Designing a minibinder against an MI domain-containing protein

The target is an MI domain-containing protein from Petrosaviidae, possibly a single domain of it: MPSAPVTSPTPSQKTTAAPKSNPNELRKKTISLLEEYFHIRMLDEALECVKELQRPEYYPEVVKEAINLALDKGSNFVDPAVKLLEFLYSKKVFTPQDLATGCLLYGSMVDEIAIDLCQ

The starting binder is: DKDHEKKLREALKEFLEGIYDMKQKIKKLLKEIEEEDDENRAERKALIKMFIKQLKEAYYELEDFIIQVAEQMKKDEEEDKERDEDDEEDED

Computed backbone of the complex, before any changes:
Amino acid sequence: MPSAPVTSPTPSQKTTAAPKSNPNELRKKTISLLEEYFHIRMLDEALECVKELQRPEYYPEVVKEAINLALDKGSNFVDPAVKLLEFLYSKKVFTPQDLATGCLLYGSMVDEIAIDLCQ
Amino acid sequence: DKDHEKKLREALKEFLEGIYDMKQKIKKLLKEIEEEDDENRAERKALIKMFIKQLKEAYYELEDFIIQVAEQMKKDEEEDKERDEDDEEDED
Repeated sequence: MPSAPVTSPTPSQKTTAAPKSNPNELRKKTISLLEEYFHIRMLDEALECVKELQRPEYYPEVVKEAINLALDKGSNFVDPAVKLLEFLYSKKVFTPQDLATGCLLYGSMVDEIAIDLCQ
Repeated sequence: DKDHEKKLREALKEFLEGIYDMKQKIKKLLKEIEEEDDENRAERKALIKMFIKQLKEAYYELEDFIIQVAEQMKKDEEEDKERDEDDEEDED
């Protein structure tokens, strides 16, 4: 039987929870988790990734990015995107307000196209 | 509740499919503007603005629907609370 190691007098180290990410890192993490979801189509994994952001105030932006990526990838990504959004709502991660705000945020990106064309 | 979830799923699907179709129309018009025909460019820009207006209307309709779903859920909770307070008035 191997001997148990001697207990250390202090915990060896803290896994520092990183400070909440700045907006650019948060966006990159969001796009990465969504790209992975659209590739592997695993709802439970996507749910855990969204929770790991630890930023409920960012959830409307996650909705916006999910819509943006799905529509950019093609019409066959609509169904997986709807499943993800509905699943996160059914699991009480997204509120109805998160979904509605995210849709409006996506709509404001479309307004930018109209402004550019008027110039 | 399952009825609210089904309505939400159907609304999101219709919303995303409609947006995709309009986005494809806008992309086609943007490419045609780049192929240059200065006489038709203004007409194509007007069509793009019309489609964007239709997209905005769709976004606001979806927002209104989602908010209505949230308000109905709150009403249902308040009605359940009132029934608990008025136990002597059983309703079938």

All structures and binding outcomes here are computed predictions, and none has been measured.

What happens with binder mutations L16→E and Y20→V? In the starting design, our first incumbent, L16 rests on target I67, V78 and V82, and Y20 covers target L71, G74 and S75. The variant ranks far lower, and its position on the target is uncertain. Putting a charge against a nonpolar patch is probably costly, though the shorter side chain at 20 may contribute.

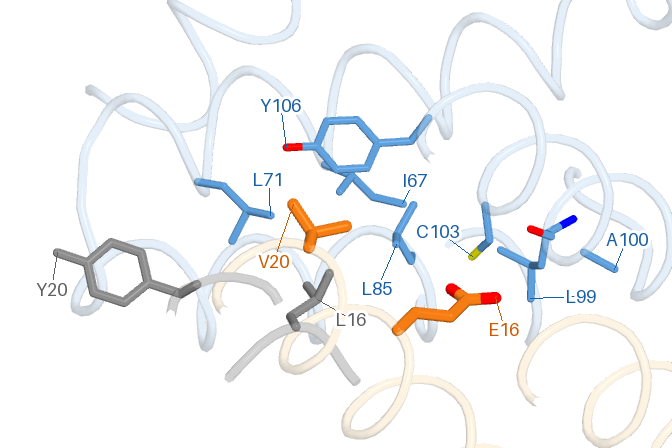
L16→E and Y20→V near target I67 and L71, with the variant laid onto the earlier pose, old side chains gray, new ones orange and target residues blue. The close-ups each come from a single predicted structure, whose polar contacts are dashed; the text counts only contacts that most of the models share.

How do L8→A and I66→V fare? Binder L8 touches target Y89, while I66 meets target P96, L99 and A100. This variant scores below the incumbent and has no reliable binding pose. Both mutations remove nonpolar carbon, which may loosen the fit.

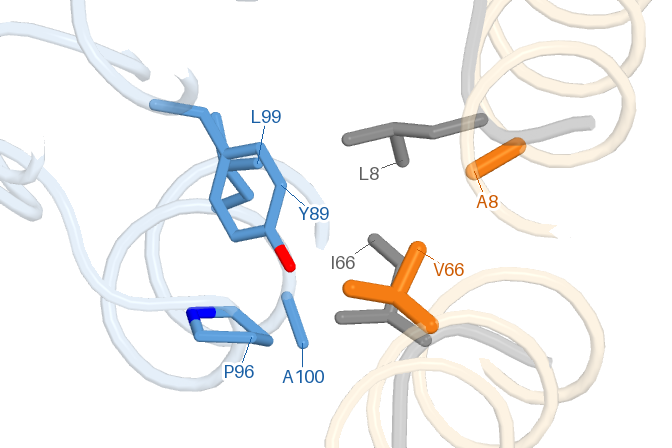
I66→V and L8→A with target Y89, P96, L99 and A100.

What about L8→F, Y20→L and Y60→E? The original residues contact target Y89, the L71–S75 stretch and L104, respectively. The result ranks lower, again without a dependable pose. Glutamate seems a poor partner for L104, but the three effects cannot be separated.

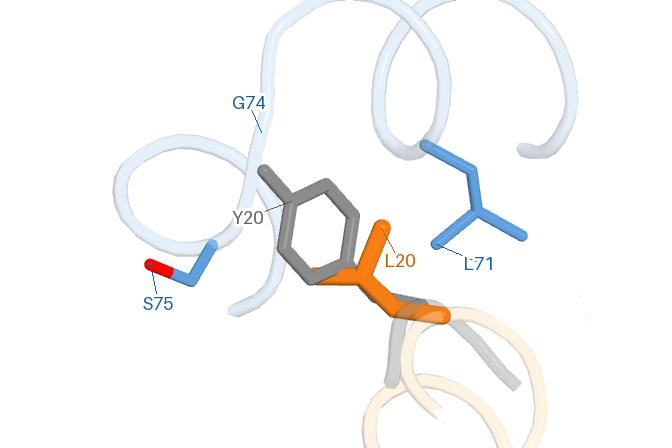
Y20→L beside target L71, G74 and S75.

What follows from L12→I, F15→L, Y20→I and I52→V? Binder L12 touches target V82, F15 touches C103, Y20 lies over L71, G74 and S75, and I52 meets V110, I113 and A114. The variant scores far below the incumbent and cannot be placed with confidence. All the replacements are hydrophobic, suggesting that shape matters as well as oiliness.

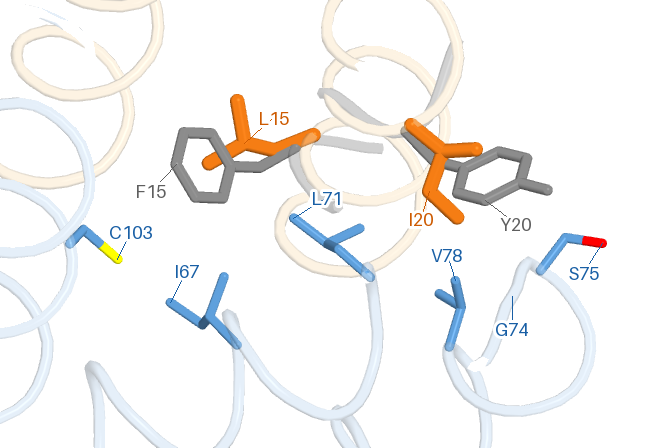
Y20→I and F15→L among target I67, L71, S75 and C103.

How does the binder respond to I19→M, L30→T and E63→A? I19 contacts target L71, L30 contacts L117, and E63 lies against A100 and L104. The variant ranks higher and becomes the incumbent, with all three mutations. M19 reaches target Y106 and V110, T30 keeps L117, and A63 keeps L104, while binder I67 picks up target A100. Methionine's flexible reach and the removal of a charge from a nonpolar surface are both plausible explanations.

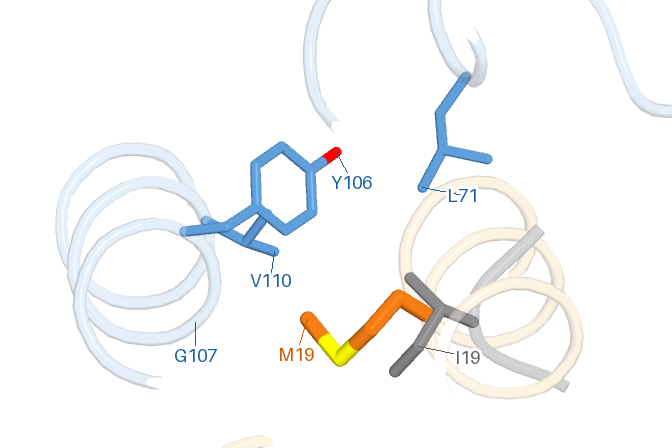
I19→M with target L71, Y106, G107 and V110.

What do R9→N and F15→H do? Binder R9 forms a salt bridge with target E86, and F15 rests on target C103. The pair scores below the incumbent. N9 still hydrogen-bonds to E86, but H15 has no stable partner on the target. The polar ring may be unable to replace phenylalanine's hydrophobic contact.

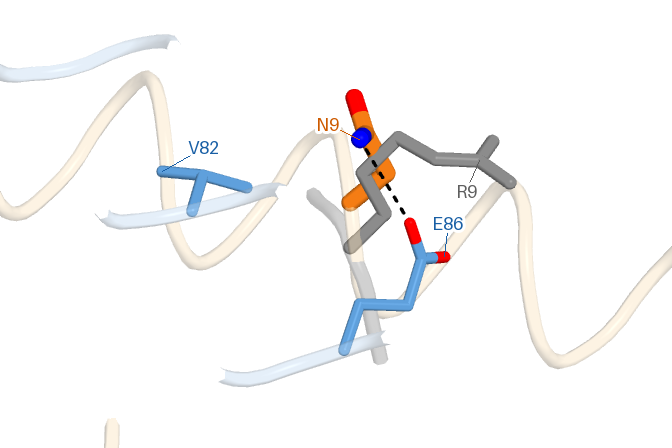
R9→N near target V82 and E86.

Where do R9→Y, K23→P, A70→V and M73→T leave the design? Binder R9 and K23 form salt bridges with target E86 and D72, A70 touches target P96, and M73 touches Y89. The variant ranks far lower. Y9 hydrogen-bonds to target D79, P23 meets Y106 and V70 adds Y89, but T73 loses its contact and both salt bridges disappear. Proline, which cannot donate a backbone hydrogen bond, may also distort the binder's first helix.

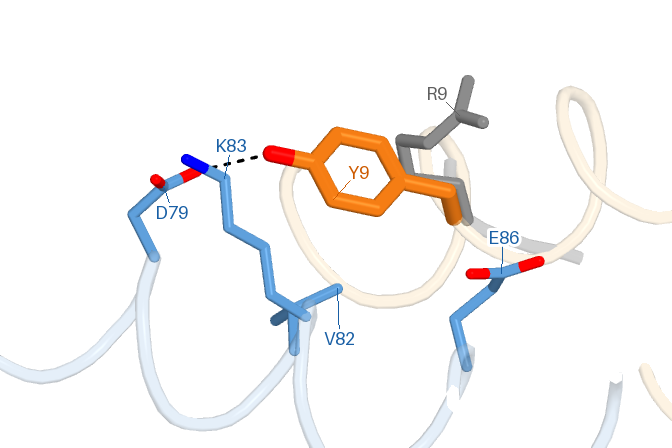
R9→Y with target D79, V82, K83 and E86.

What comes of L8→V, K13→Y, Y59→S and M73→I? Binder L8 touches target Y89 and L99, K13 pairs with D79, Y59 lies on L104 and G107, and M73 meets Y89. This combination scores above the incumbent, and all four mutations carry forward. Y13 spreads across target V78, D79 and V82, V8 keeps Y89, and S59 and I73 only graze the target. The broad tyrosine contact may outweigh the lost salt bridge, or the smaller residues may let the helices settle more comfortably.

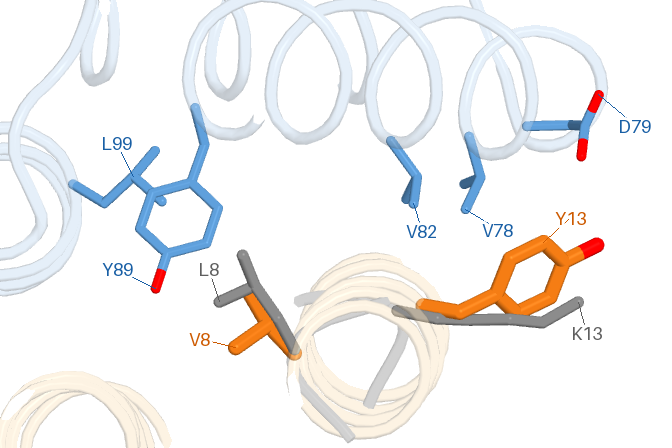
K13→Y and L8→V with target V78, D79, V82, Y89 and L99.

What is the effect of Y20→E and K23→E? Binder Y20 covers target L71, G74 and S75, while K23 touches L71 and pairs with D72. The variant falls far below the incumbent. Both glutamates still reach L71, and E23 hydrogen-bonds to target Y106, but the salt bridge is gone. Added negative charge probably sits badly near the acidic D72.

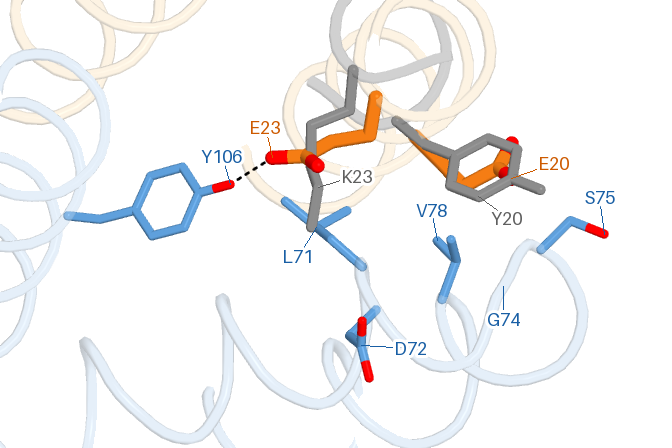
Y20→E and K23→E around target L71, D72, S75 and Y106.

How do R9→E, Y13→R, M19→E and I67→T compare? On the target, R9 touches E86, Y13 spans V78, D79 and V82, M19 meets Y106, and the binder's I67 meets P96, Q97 and A100. The variant ranks about level, so the incumbent stays. R13 forms a salt bridge with D79, E9 sits close to the like-charged E86, E19 shifts to L71, and T67 just brushes A100. Gains and losses may cancel, or these positions may simply be tolerant.

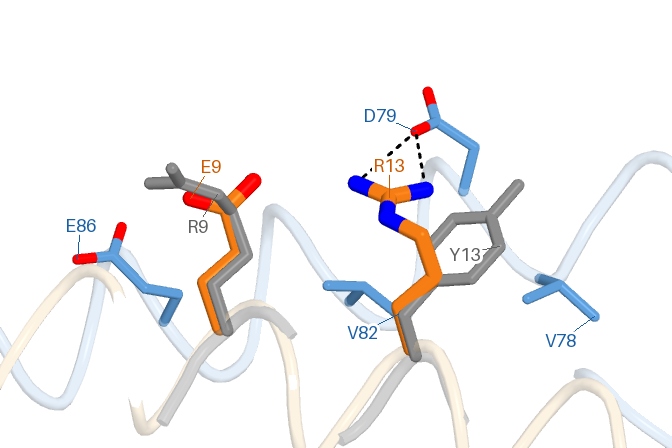
Y13→R and R9→E with target V78, D79, V82 and E86.

What happens under L16→A, I52→L, L62→E and A63→L? Binder L16 nestles among target I67, L71, V78 and V82, I52 meets V110, D111 and A114, L62 touches C103, and A63 touches A100 and L104. The result ranks far lower. A16 retains only V78, L52 only A114, and E62 loses touch, although L63 reaches C103 and L104. Thinner hydrophobic packing along both binder helices is the likely cause.

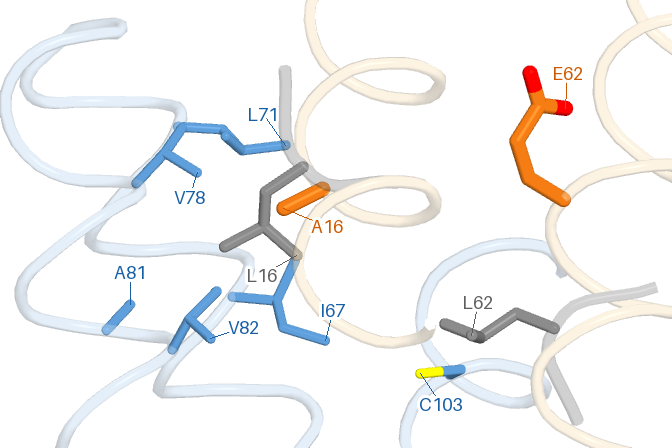
L16→A and L62→E with target I67, L71, V78, V82 and C103.

And E5→Y, Y13→D and A70→K? Binder E5 lies near the like-charged target E86, Y13 covers V78, D79 and V82, and A70 touches P96. Together they score far below the incumbent. Y5 meets target Y89 and S90 and K70 keeps P96, but D13 lands beside D79. Repulsion between the aspartates may contribute, as may a long, charged lysine in alanine's place.

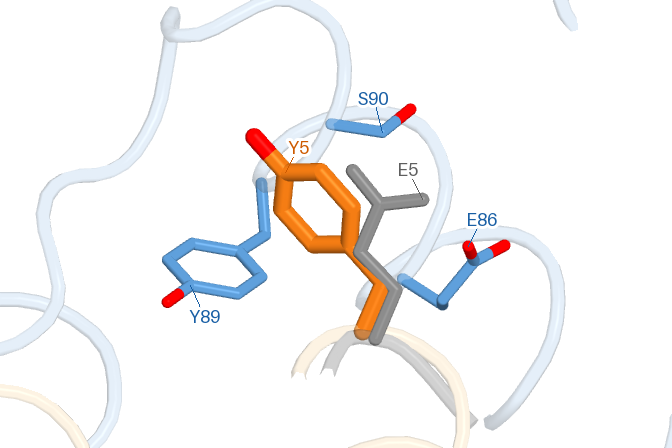
E5→Y near target E86, Y89 and S90.

What results from V8→F, L12→P, Y13→M and K23→F? Binder V8 contacts target Y89, L12 contacts V82 and L85, Y13 spans V78, D79 and V82, and K23 touches L71 and pairs with D72. The variant ranks lower. F8 adds target L99 and M13 keeps tyrosine's partners, but P12 scarcely reaches V82 and F23 keeps only L71. A proline within the helix and the lost bond to D72 are both reasonable suspects.

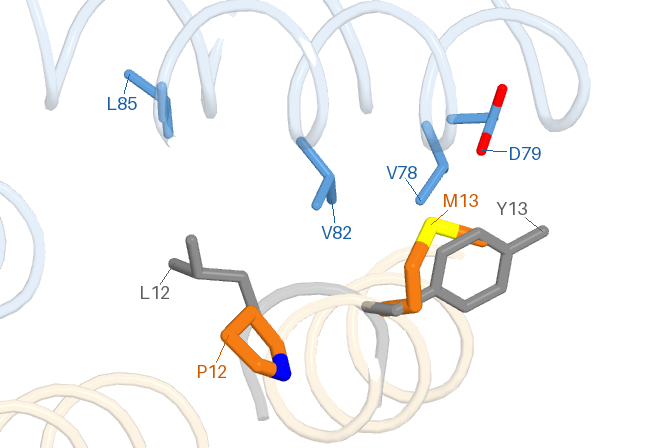
Y13→M and L12→P with target V78, D79, V82 and L85.

How does the pair S59→M and Y60→W do? Binder S59 skims target C103, L104 and G107, and Y60 rests on L104. It scores below the incumbent. M59 settles against C103 and W60 keeps L104, so the contacts offer no clear explanation. The extra bulk may be hard to accommodate.

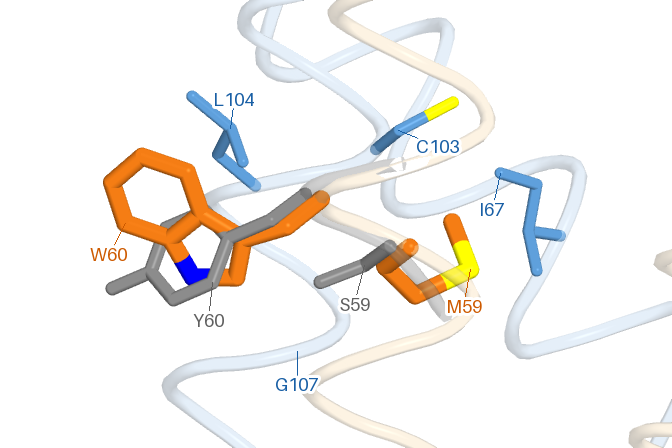
S59→M and Y60→W near target C103, L104 and G107.

What about L12→F, F15→H, L16→F and I66→K? Binder L12 touches target V82 and L85, F15 touches C103, L16 meets I67, L71, V78 and V82, and I66 meets P96, L99 and A100. This variant ranks far lower, with no trustworthy pose. Larger rings may crowd the leucine sites, while histidine and lysine bring polarity to hydrophobic ones.

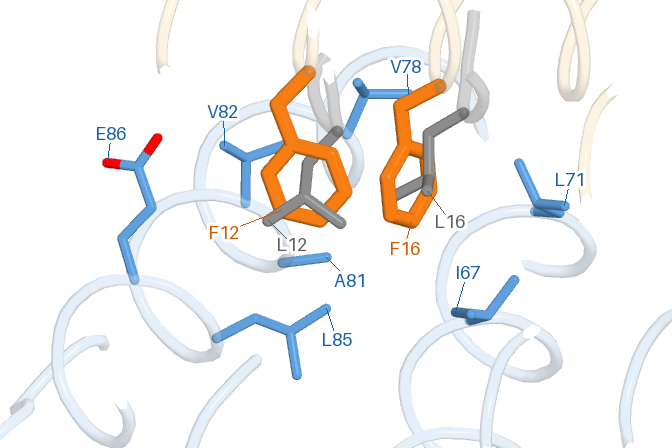
L16→F and L12→F among target I67, L71, V78, V82 and L85.

Where do K23→Y and I66→L lead? Binder K23 touches target L71 and forms a salt bridge with D72, and I66 contacts target P96, L99 and A100. The variant ranks higher and takes over as the incumbent. Y23 lies against L71 and D72 and hydrogen-bonds to D72, while L66 keeps L99 and A100. Tyrosine may suit this mixed surface by offering both a ring and a hydroxyl, though leucine's stronger preference for helices could also help.

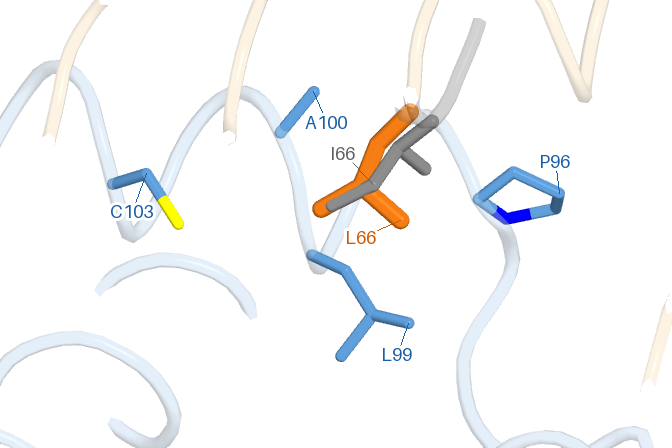
I66→L with target P96, L99, A100 and C103.

What do E17→Y, Y20→F, Q24→E and L62→T bring? Binder E17 touches target V78 and L62 touches C103, while Y20 and Q24 hydrogen-bond to the target backbone at S75 and L71, respectively. The variant scores far below the incumbent. Y17 and T62 keep their partners and F20 keeps most of its own, but both backbone bonds vanish, as do the bonds from binder Y23 and K27 to target D72. Losing this polar network probably matters, and threonine may fill the leucine site poorly.

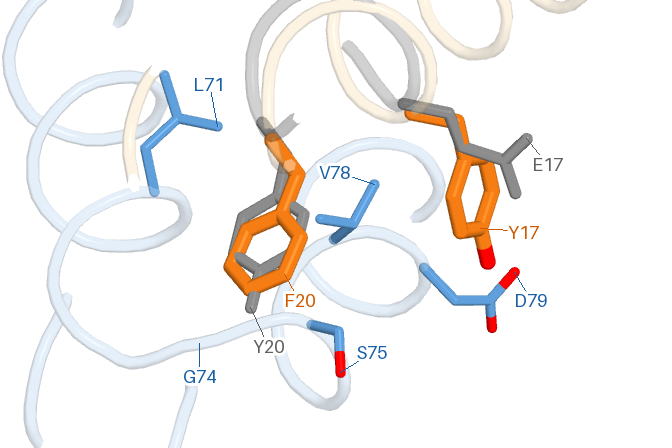
Y20→F and E17→Y near target L71, G74, S75 and V78.

How do H4→R, L12→I, L16→W and L55→M fare? Binder H4 grazes target Y89, L12 meets V82 and L85, L16 touches I67, and L55 rests on Y106 and V110. The outcome is a far lower rank. R4 and M55 keep the same partners, I12 loses L85, and W16 spreads over target A66, I67, A70, V78, A81, V82 and L85. Wider contact need not mean a better fit: the tryptophan may wedge the helix away, consistent with binder Q24 and K27 losing their bonds to target L71 and D72.

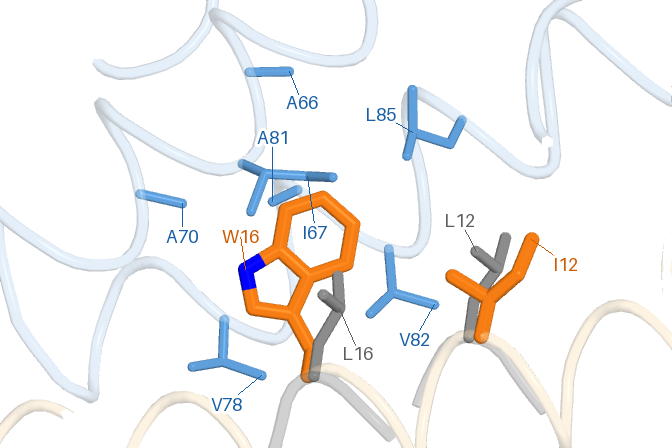
L16→W and L12→I among target I67, V78, A81, V82 and L85.

What happens with Y20→S and E85→G? Binder Y20 covers target L71, G74, S75 and V78 and hydrogen-bonds to the S75 backbone, while binder E85 has no lasting target contact. The variant scores about the same, and the incumbent stays. S20 gives up the ring's contacts but keeps the backbone bond, and G85 makes no stable contact either. This suggests that the hydroxyl matters more here than the ring.

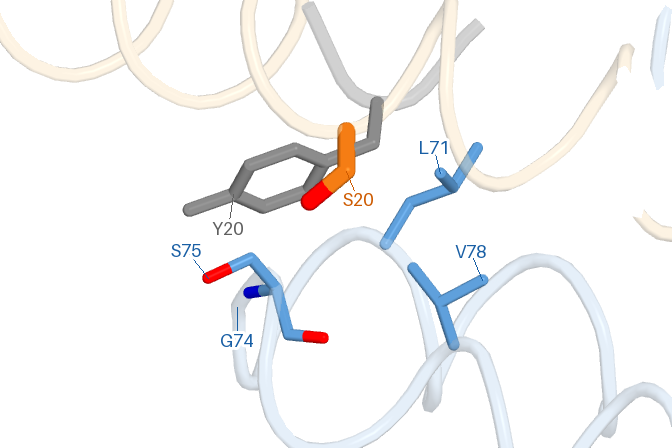
Y20→S beside target L71, G74, S75 and V78.

The best design overall carries L8→V, K13→Y, I19→M, K23→Y, L30→T, Y59→S, E63→A, I66→L and M73→I. It ranks far higher than the start, with a confidently predicted interface.

Its sequence is: DKDHEKKVREALYEFLEGMYDMYQKIKKLTKEIEEEDDENRAERKALIKMFIKQLKEASYELADFLIQVAEQIKKDEEEDKERDEDDEEDED

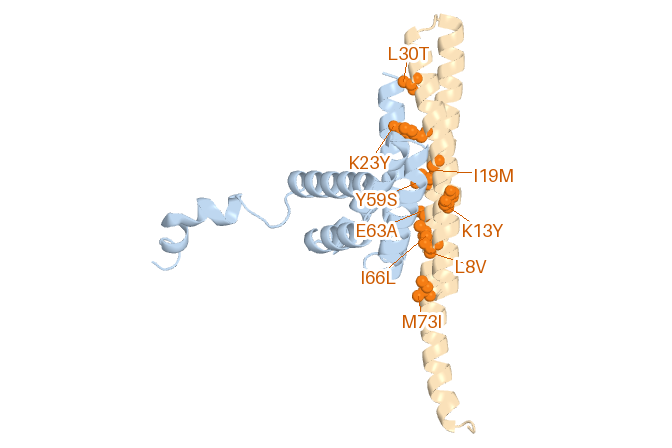
The whole final complex, with the target pale blue, the binder pale orange and side chains that differ from the start as orange spheres.

Because the mutations came in groups, the lessons for single positions are inferences. The predictions favor two helices with closely fitted hydrophobic side chains. Leucines at binder 12 and 16 suit target I67, V82 and L85, and F15 and L62 suit the area around C103. Every variant that replaced one of these ranked lower. The best design also uses I52 against target A114, L55 against Y106 and V110, Y60 against L104, and L66 against L99 and A100, with small residues at binder 59, 63 and 70.

Around target L71–S75, the predictions favor hydrogen-bond donors: tyrosine or serine at binder 20, tyrosine at 23 and glutamine at 24, with K27 pairing with target D72. Near target D79, binder 13 accommodates tyrosine or arginine. They argue against acids facing D72 or D79, charges at binder 16, 62 or 66, prolines within the first helix, and large rings in place of the leucines at 12 and 16.